Q: Which residue stands out at this site?

A: An arginine in one of the target's loops, held by salt bridges from two glutamates in the nanobody's framework. The target is a molybdopterin dinucleotide-binding domain-containing protein from Gemmatimonadaceae, possibly just one domain of it. All structures and binding outcomes here come from computation, not measurement.

Q: Here are the sequences, numbered sequentially rather than by an antibody scheme.

Target: MSPLYKRPQSARPMRVAHFQATRLSDPERGPQVRINADEAKQRMLEDGELVIVEGPRRQQLATLLIDDTLKRGDVAVRDVAGVAPSEIVYILKPDLDAPPEVGRFV

Starting nanobody: DVQLVESGGGLVQPGGSLRLSCAASESIVSINAMAWYRQGPGEQRELVAVILRSGNTNYADSVKGRFTISRDNAKNMVYLLMSNLRPEDTAVYYCNRGPRGPWGQGTQVTVSS

Structure prediction before any mutation:
């Protein structure tokens, strides 16, 4: 069984401010999250990186894009399952050194 | 920059299987996420499968239960075992460590109906 990714106690929540579907004009399709540069920096996340999105019901991998039109604390999601507008989520860097926990990726 | 070369594509009948290979020019042991992407004719590129350094995997819903990603850090290889292939799986498949470039040439998979 895949282990769960365990959220650090220090993780800072974010609010789903926008909920979108992939547009035909997007360069790629599938799960994506956008956050401003300050929020990305605080989480040691880089533009284009694959990140974990932990919502109230599941964890999911998504592509991170930096979008400075967003307010601090807000996240825009595209095609992320199990979340709704105004819900709280966590945007996390996958932990390379954590012991395996029960995961929800598969 | 790590050079990634995809291979193993080909023409296969529906229901068939293929194993794609991704050879890295440098060690991948420290790279957290290795992934396969694909781009079908006239379509946007999409993430297909991811394997983390921990061994955890994640798949696009369209391929769950049919595709298996694996990595062999000792050989600097990433694999995608594709089973029960469908015409909709026809695409150029790319190996990468994220959606950022540079992208390789990919390997063509064609599932004829």
């Amino acid at each position: 069984m895949s282990p769960l990714y365990k959220r650090p106690q220090s993780a800072r929540p974010m609010r789903v401010a926008h909920f979108q579907a992939t547009r035909l004009s997007d360069p790629e399709r599938g799960p994506q999250v956008r956050i401003n540069a300050d929020e990305a920096k605080q989480r040691m996340l880089e533009d284009g990186e694959l990140v974990i999105v932990e919502g109230p019901r599941r964890q999911q991998l998504a592509t991170l894009l930096i979008d400075d039109t967003l307010k601090r604390g807000d996240v825009a999601v595209r095609d992320v399952a199990g979340v709704a507008p105004s819900e709280i989520v966590y945007i996390l860097k996958p932990d390379l050194d954590a012991p395996p926990e029960v995961g929800r990726f598969v | 920059d790590v050079q990634l070369v995809e291979s193993g594509g080909g023409l296969v009948q529906p229901g068939g299987s293929l194993r794609l290979s991704c050879a890295a020019s440098e060690s991948i042991v420290s790279i957290n996420a290795m992934a396969w992407y694909r781009q079908g004719p006239g379509e946007q590129r999409e993430l297909v499968a991811v394997i983390l350094r921990s061994g955890n995997t994640n798949y696009a819903d369209s391929v769950k239960g049919r595709f298996t990603i694996s990595r062999d850090n000792a050989k600097n290889m990433v694999y995608l075992l594709m089973s029960n292939l469908r015409p909709e799986d026809t695409a150029v498949y790319y190996c990468n460590r994220g959606p950022r470039g540079p992208w390789g040439q990919g390997t063509q998979v064609t599932v004829s109906s």

How do they meet?

A: The binder's Glu43 and Glu46 pair with that arginine, Arg29, while its Gln44 hydrogen-bonds to the target's backbone nearby. CDR2 rests on the target's Leu50, Leu61 and Pro94, and CDR3 lies against its Gly48.

Q: How would you tag P99F, in CDR3: better, worse or tie?

A: Better, by prediction, and it becomes the current lead. Proline packs against the target's Gly48, Leu50 and Thr63; phenylalanine keeps only Gly48, and the pose shifts. Those contacts don't explain the gain, though losing proline may free the loop's backbone.

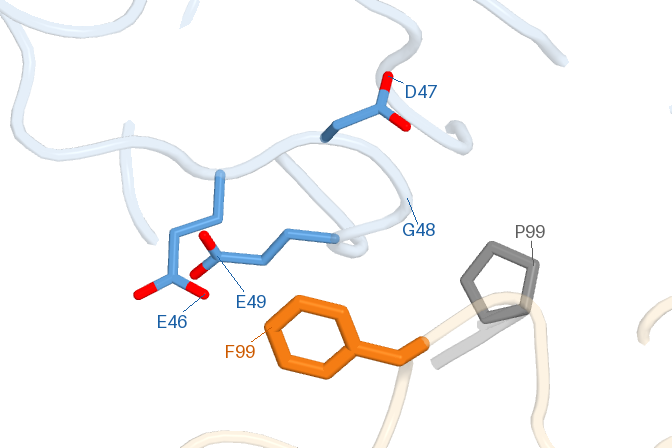
P99F near the target's Asp47 and Gly48, with the old side chain gray, the new one orange and target residues blue. Here and below, any dashes link polar atoms that lie close in one sampled model; only those that persist from model to model count as bonds in the text.

Q: Do A35V in CDR1 and R53K in CDR2 together make a weaker or stronger partner?

A: Far weaker, the model suggests. Ala35 only grazes the target's Leu50, as Arg53 does its Leu96. The variant has no reliable pose, and this round can't separate the two replacements.

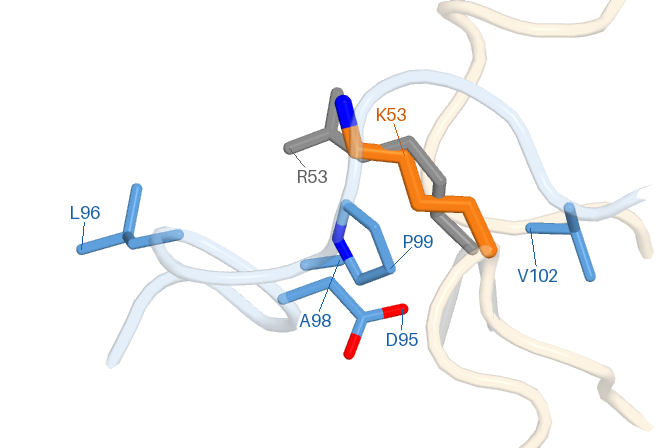
R53K beside the target's Asp95 and Leu96.

Q: If I introduce L52M in CDR2 with R100S in CDR3, does binding go down?

A: Yes, predicted binding drops sharply. Leu52 has no steady contact in the current lead, while Arg100 lies against the target's Gly48. No convincing complex emerges, and either replacement could be responsible.

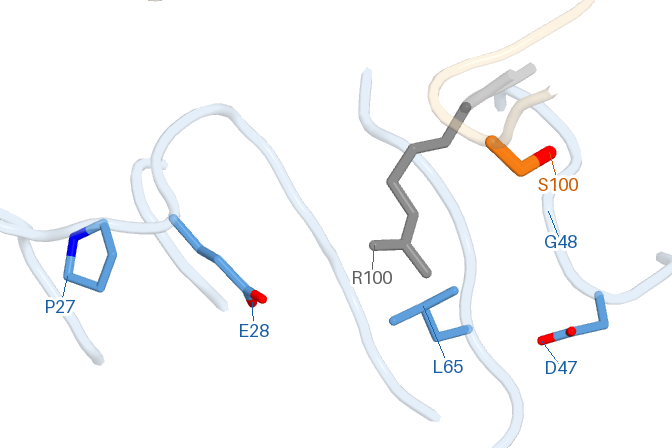
R100S near the target's Asp47 and Gly48.

Q: What tag does R53I get?

A: Worse, by a wide computed margin, with no dependable pose. Arginine's slight contact with the target's Leu96 hardly explains that, but a branched hydrocarbon may suit the neighboring Asp95 poorly.

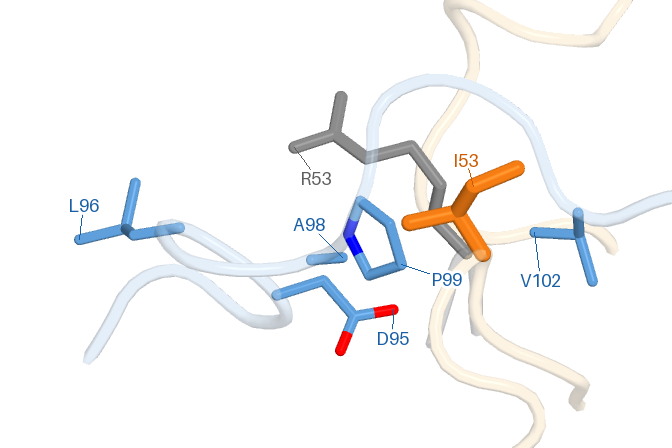
R53I beside the target's Asp95 and Leu96.

Q: Is N32S, in CDR1, a weaker or stronger partner?

A: Stronger in the prediction, so it joins P99F in the current lead. Asparagine brushes the target's Pro94 and Asp95; serine also brushes Glu49 and Lys93, and the binder's Phe99 now packs against the target's Pro27. A smaller polar group may let the surfaces settle together.

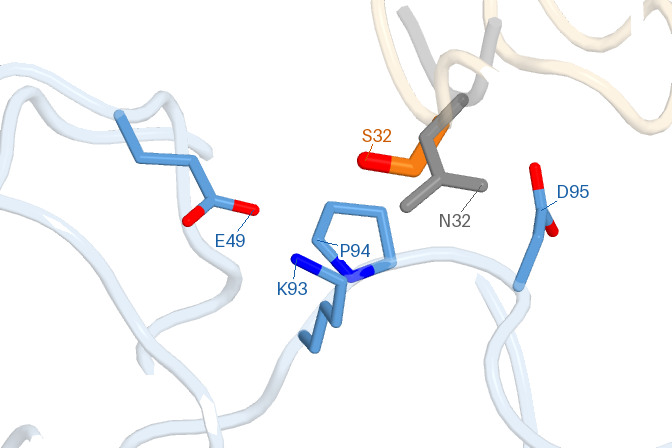
N32S among the target's Glu49, Lys93, Pro94 and Asp95.

Q: Does binding go down with G98H, in CDR3?

A: Yes, it is predicted to drop. Glycine skims the target's Gly48 and Leu50, whereas histidine presses on Gly48 and the pose moves. The binder gains packing on the target's Leu96 and Phe105, but its Arg100 loses a salt bridge to the target's Glu46, perhaps the costlier change.

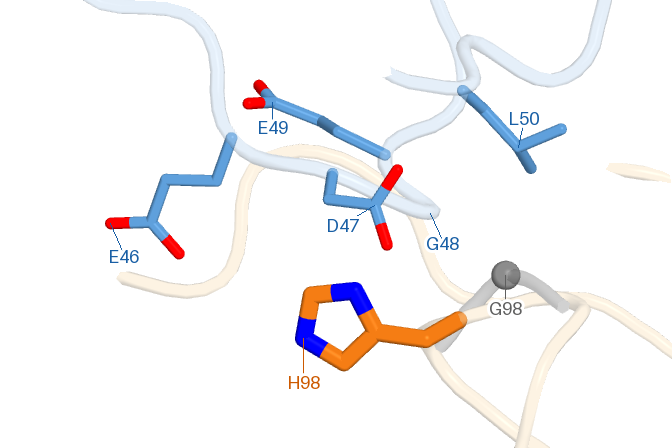
G98H near the target's Glu46, Gly48 and Leu50.

Q: And G98L: better, worse or tie?

A: Much worse, as modelled. Glycine's light contacts give way to no trustworthy pose at all. The target's Leu50 might seem an inviting greasy partner, but there is probably too little room.

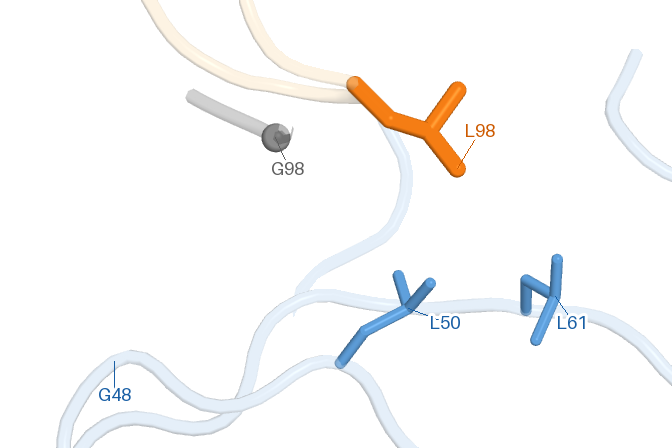
G98L beside the target's Gly48, Leu50 and Leu61.

Q: Is S32T with L52M weaker or stronger?

A: Predicted to be far weaker. In the current lead, Ser32 lightly touches the target's Pro94 and Asp95, and Leu52 packs against both. The variant finds no clear pose; changing two residues on one patch leaves the cause uncertain.

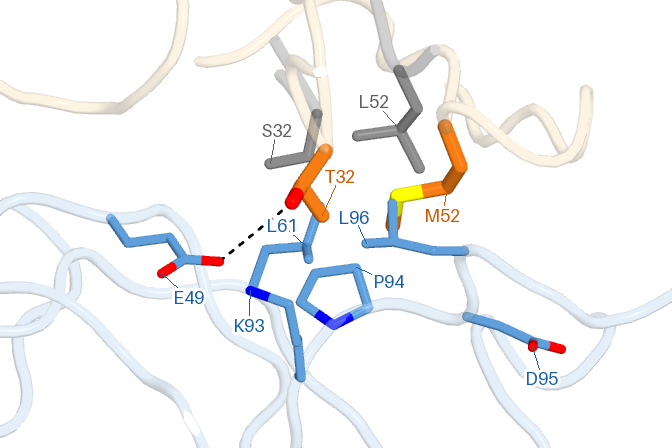
S32T and L52M around the target's Lys93, Pro94 and Asp95.

Q: If I introduce G98I, does binding fall?

A: Yes, steeply, in the model, which cannot place the binder reliably. Histidine, leucine and isoleucine all fare worse here, suggesting that the approach to the target's Gly48 needs glycine's small size or flexibility.

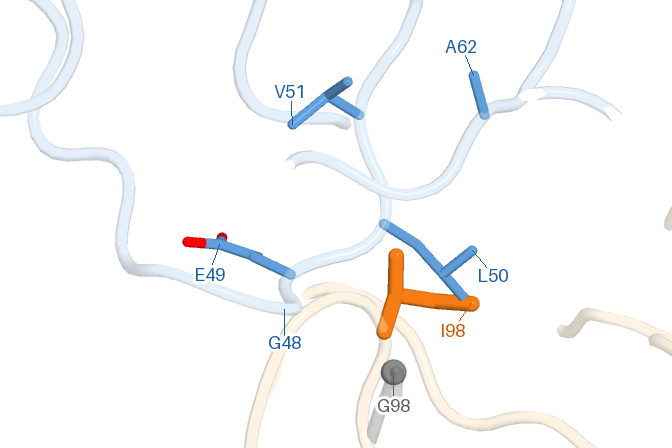
G98I near the target's Gly48, Glu49 and Leu50.

Q: How would you tag R53K on its own?

A: Much worse, by prediction, with no settled pose. In the current lead, Arg53 packs against the target's Asp95 and hydrogen-bonds with it, including to its backbone. Lysine keeps the charge, so arginine's reach and broad hydrogen-bonding head may be what matters.

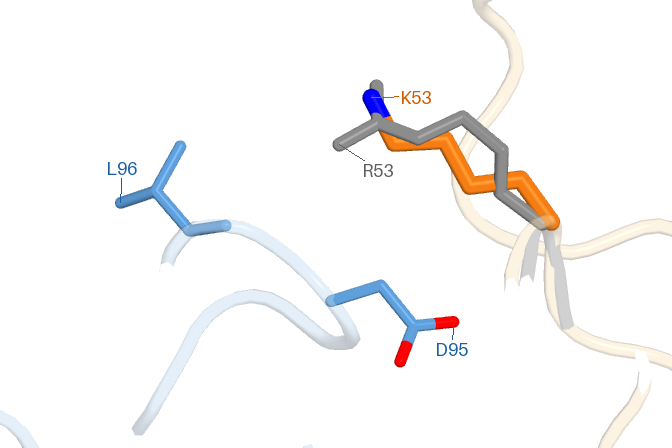
R53K beside the target's Asp95 and Leu96.

Q: Does S32Y make a weaker or stronger partner?

A: A far weaker one, the prediction says, lacking a credible pose. Serine sits lightly against the target's Glu49 and its stretch from Lys93 to Asp95, where an aromatic ring is probably too bulky.

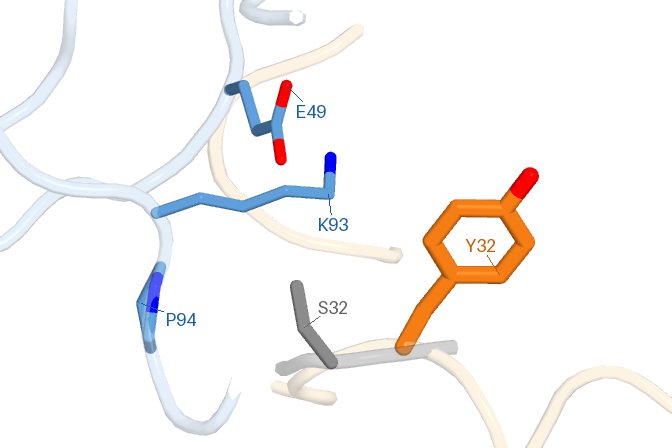
S32Y near the target's Glu49, Lys93 and Pro94.

Q: Does binding go down with S32G plus R100S?

A: Yes, the expected drop is large, and no pose is convincing. The pair removes Ser32's hydroxyl and the arginine that bridges to the target's Glu46 and packs on its Gly48. Both variants containing R100S fare badly, but neither isolates it.

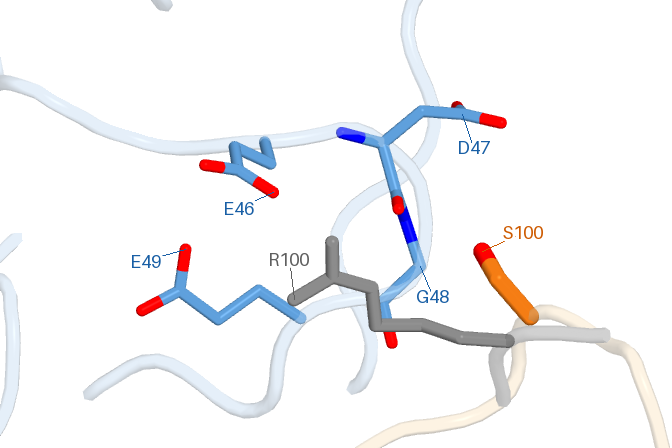
R100S near the target's Glu46, Asp47 and Gly48.

Q: Which tag fits S32D?

A: Worse, with a large predicted loss and no reliable pose. Serine's neighbors on the target include Lys93, but also Glu49 and Asp95, which could repel an added negative charge.

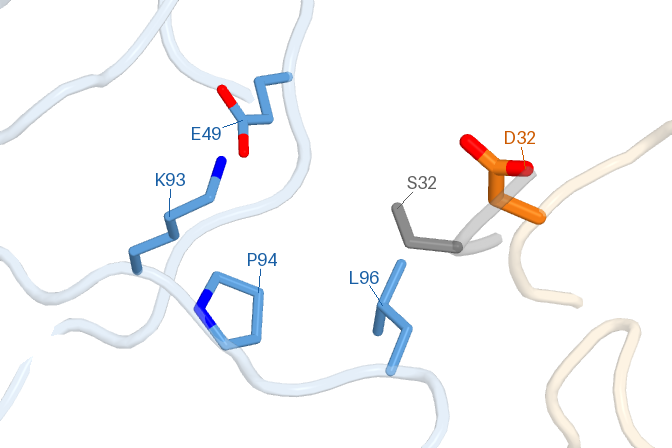
S32D near the target's Glu49, Lys93 and Pro94.

Q: Is V50W in CDR2 with F99H weaker or stronger?

A: Weaker, as computed. Tryptophan keeps valine's contact with the target's Leu61 but trades Leu50 for Leu4, and the binder's Asn58 loses Leu61. Histidine retains phenylalanine's backbone hydrogen bond to the target's Gly48, but not its packing on Pro27 and Glu28. Either set of losses could matter.

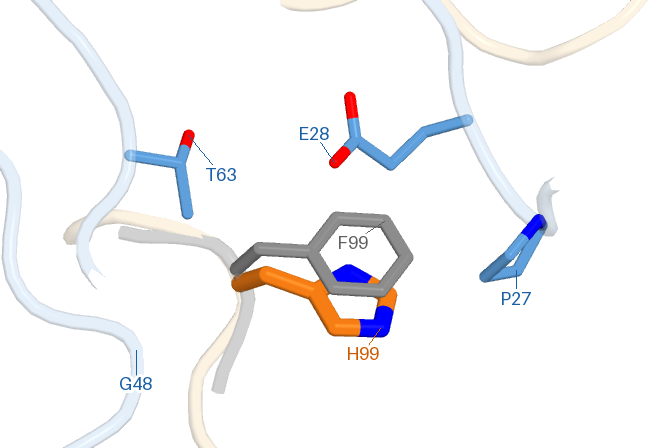
F99H near the target's Pro27, Glu28 and Gly48.

Q: If I introduce F99Y, does binding drop?

A: No, predicted binding holds about steady, so phenylalanine stays. Tyrosine keeps the backbone bond to the target's Gly48 and the packing on Glu28. It loses Pro27, which suggests that contact is dispensable.

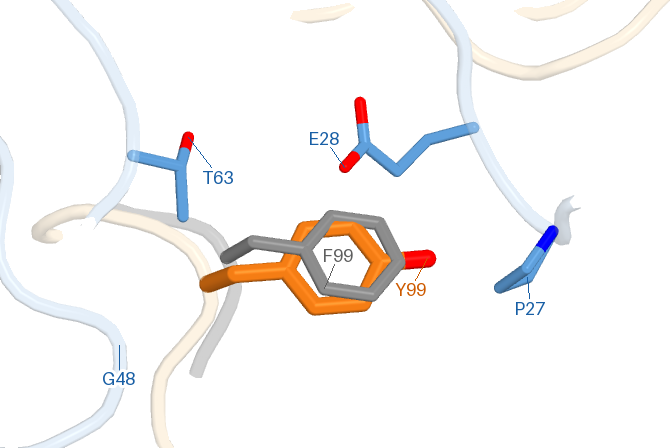
F99Y near the target's Pro27, Glu28 and Gly48.

Q: Better, worse or tie for S32V?

A: Far worse in the model, with no dependable pose. Valine puts a branched, nonpolar group where serine grazes the target's charged Glu49, Lys93 and Asp95. This spot appears to want something both small and polar.

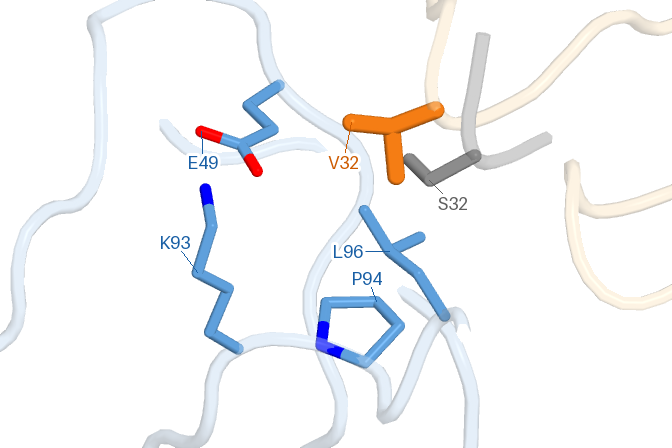
S32V near the target's Glu49, Lys93 and Pro94.

Q: Do N58E in CDR2 and F99S together give a weaker or stronger partner?

A: Stronger, by prediction, and both enter the current lead. Glutamate packs on the target's Leu61 as asparagine does. Serine gives up the ring's packing on the target's Pro27 and Glu28, hydrogen-bonds to Glu28 instead, and keeps the Gly48 backbone bond. The binder's Arg45 also gains a salt bridge to Glu28. These polar contacts may explain the gain, but neither replacement can take sole credit.

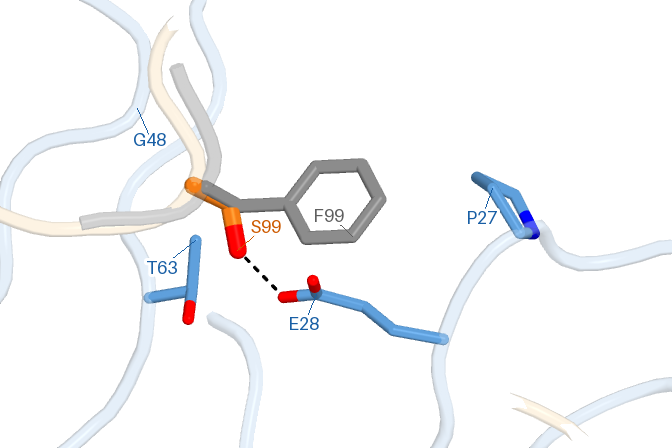
F99S near the target's Pro27, Glu28 and Gly48.

Q: Does binding go down with S99K?

A: Yes, computed binding falls sharply. Lysine loses serine's bonds to the target's Glu28 and Gly48, instead packing on Glu49 and taking the salt bridge to its Glu46 from the binder's Arg100. The binder's Gly98 and Arg100 form new backbone bonds, while its Ala33 leaves the target's Leu50. CDR3 seems to slip out of register, which a new salt bridge doesn't repay.

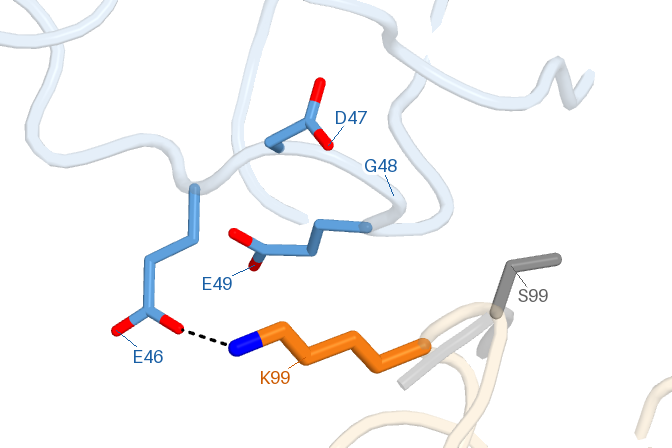
S99K near the target's Glu46, Gly48 and Glu49.

Q: How would you tag N56S, in CDR2?

A: A predicted tie, so asparagine stays. It only skims the target's Leu4 and Tyr5, and serine makes no steady contact. The binder's Val29 picks up the target's Pro100, without evident benefit.

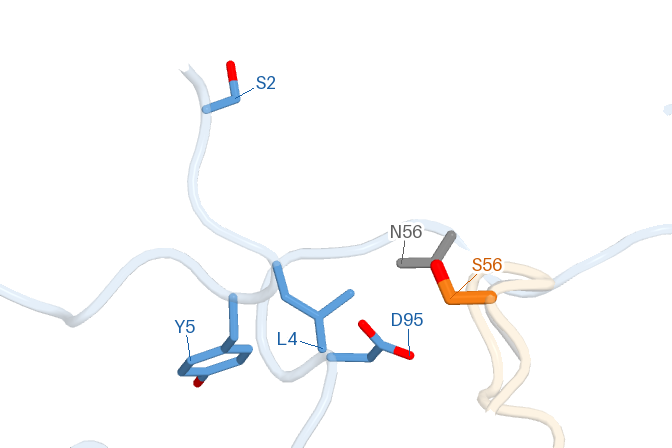
N56S near the target's Leu4 and Tyr5.

Q: Which design comes out best overall?

A: The one carrying N32S, N58E and P99S, the last reached by way of phenylalanine. It is predicted to bind far better than the start, with a confidently modelled interface.

Final nanobody: DVQLVESGGGLVQPGGSLRLSCAASESIVSISAMAWYRQGPGEQRELVAVILRSGNTEYADSVKGRFTISRDNAKNMVYLLMSNLRPEDTAVYYCNRGSRGPWGQGTQVTVSS

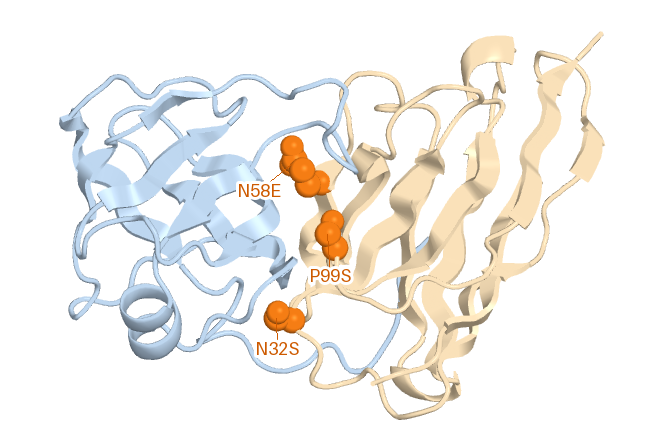
The final complex, with the target pale blue, the binder pale orange and side chains that differ from the start as orange spheres.

Q: What does this target want from a binder?

A: The predictions favor polar contacts around a hydrophobic patch. The binder's framework, from Glu43 to Glu46, grips the target's loop around Glu28 and Arg29, though no round varies it. The binder's Ala33, Leu47 and Val50 cover the target's Leu50, its Val50 and Glu58 meet Leu61, and its Leu52 rests on Tyr5 and Pro94.

In CDR3, they favor glycine at 98, a residue at 99 that keeps the backbone bond to the target's Gly48, and probably arginine at 100 for the target's Glu46. Serine at 99 does best, though only assessed alongside Glu58. Elsewhere they favor a small, neutral, polar serine at 32 and arginine at 53, while 56 accepts asparagine or serine.

They argue against bulk at 98, aromatic, branched or acidic side chains at 32, isoleucine or even lysine at 53, and lysine at 99, however inviting the nearby acids look.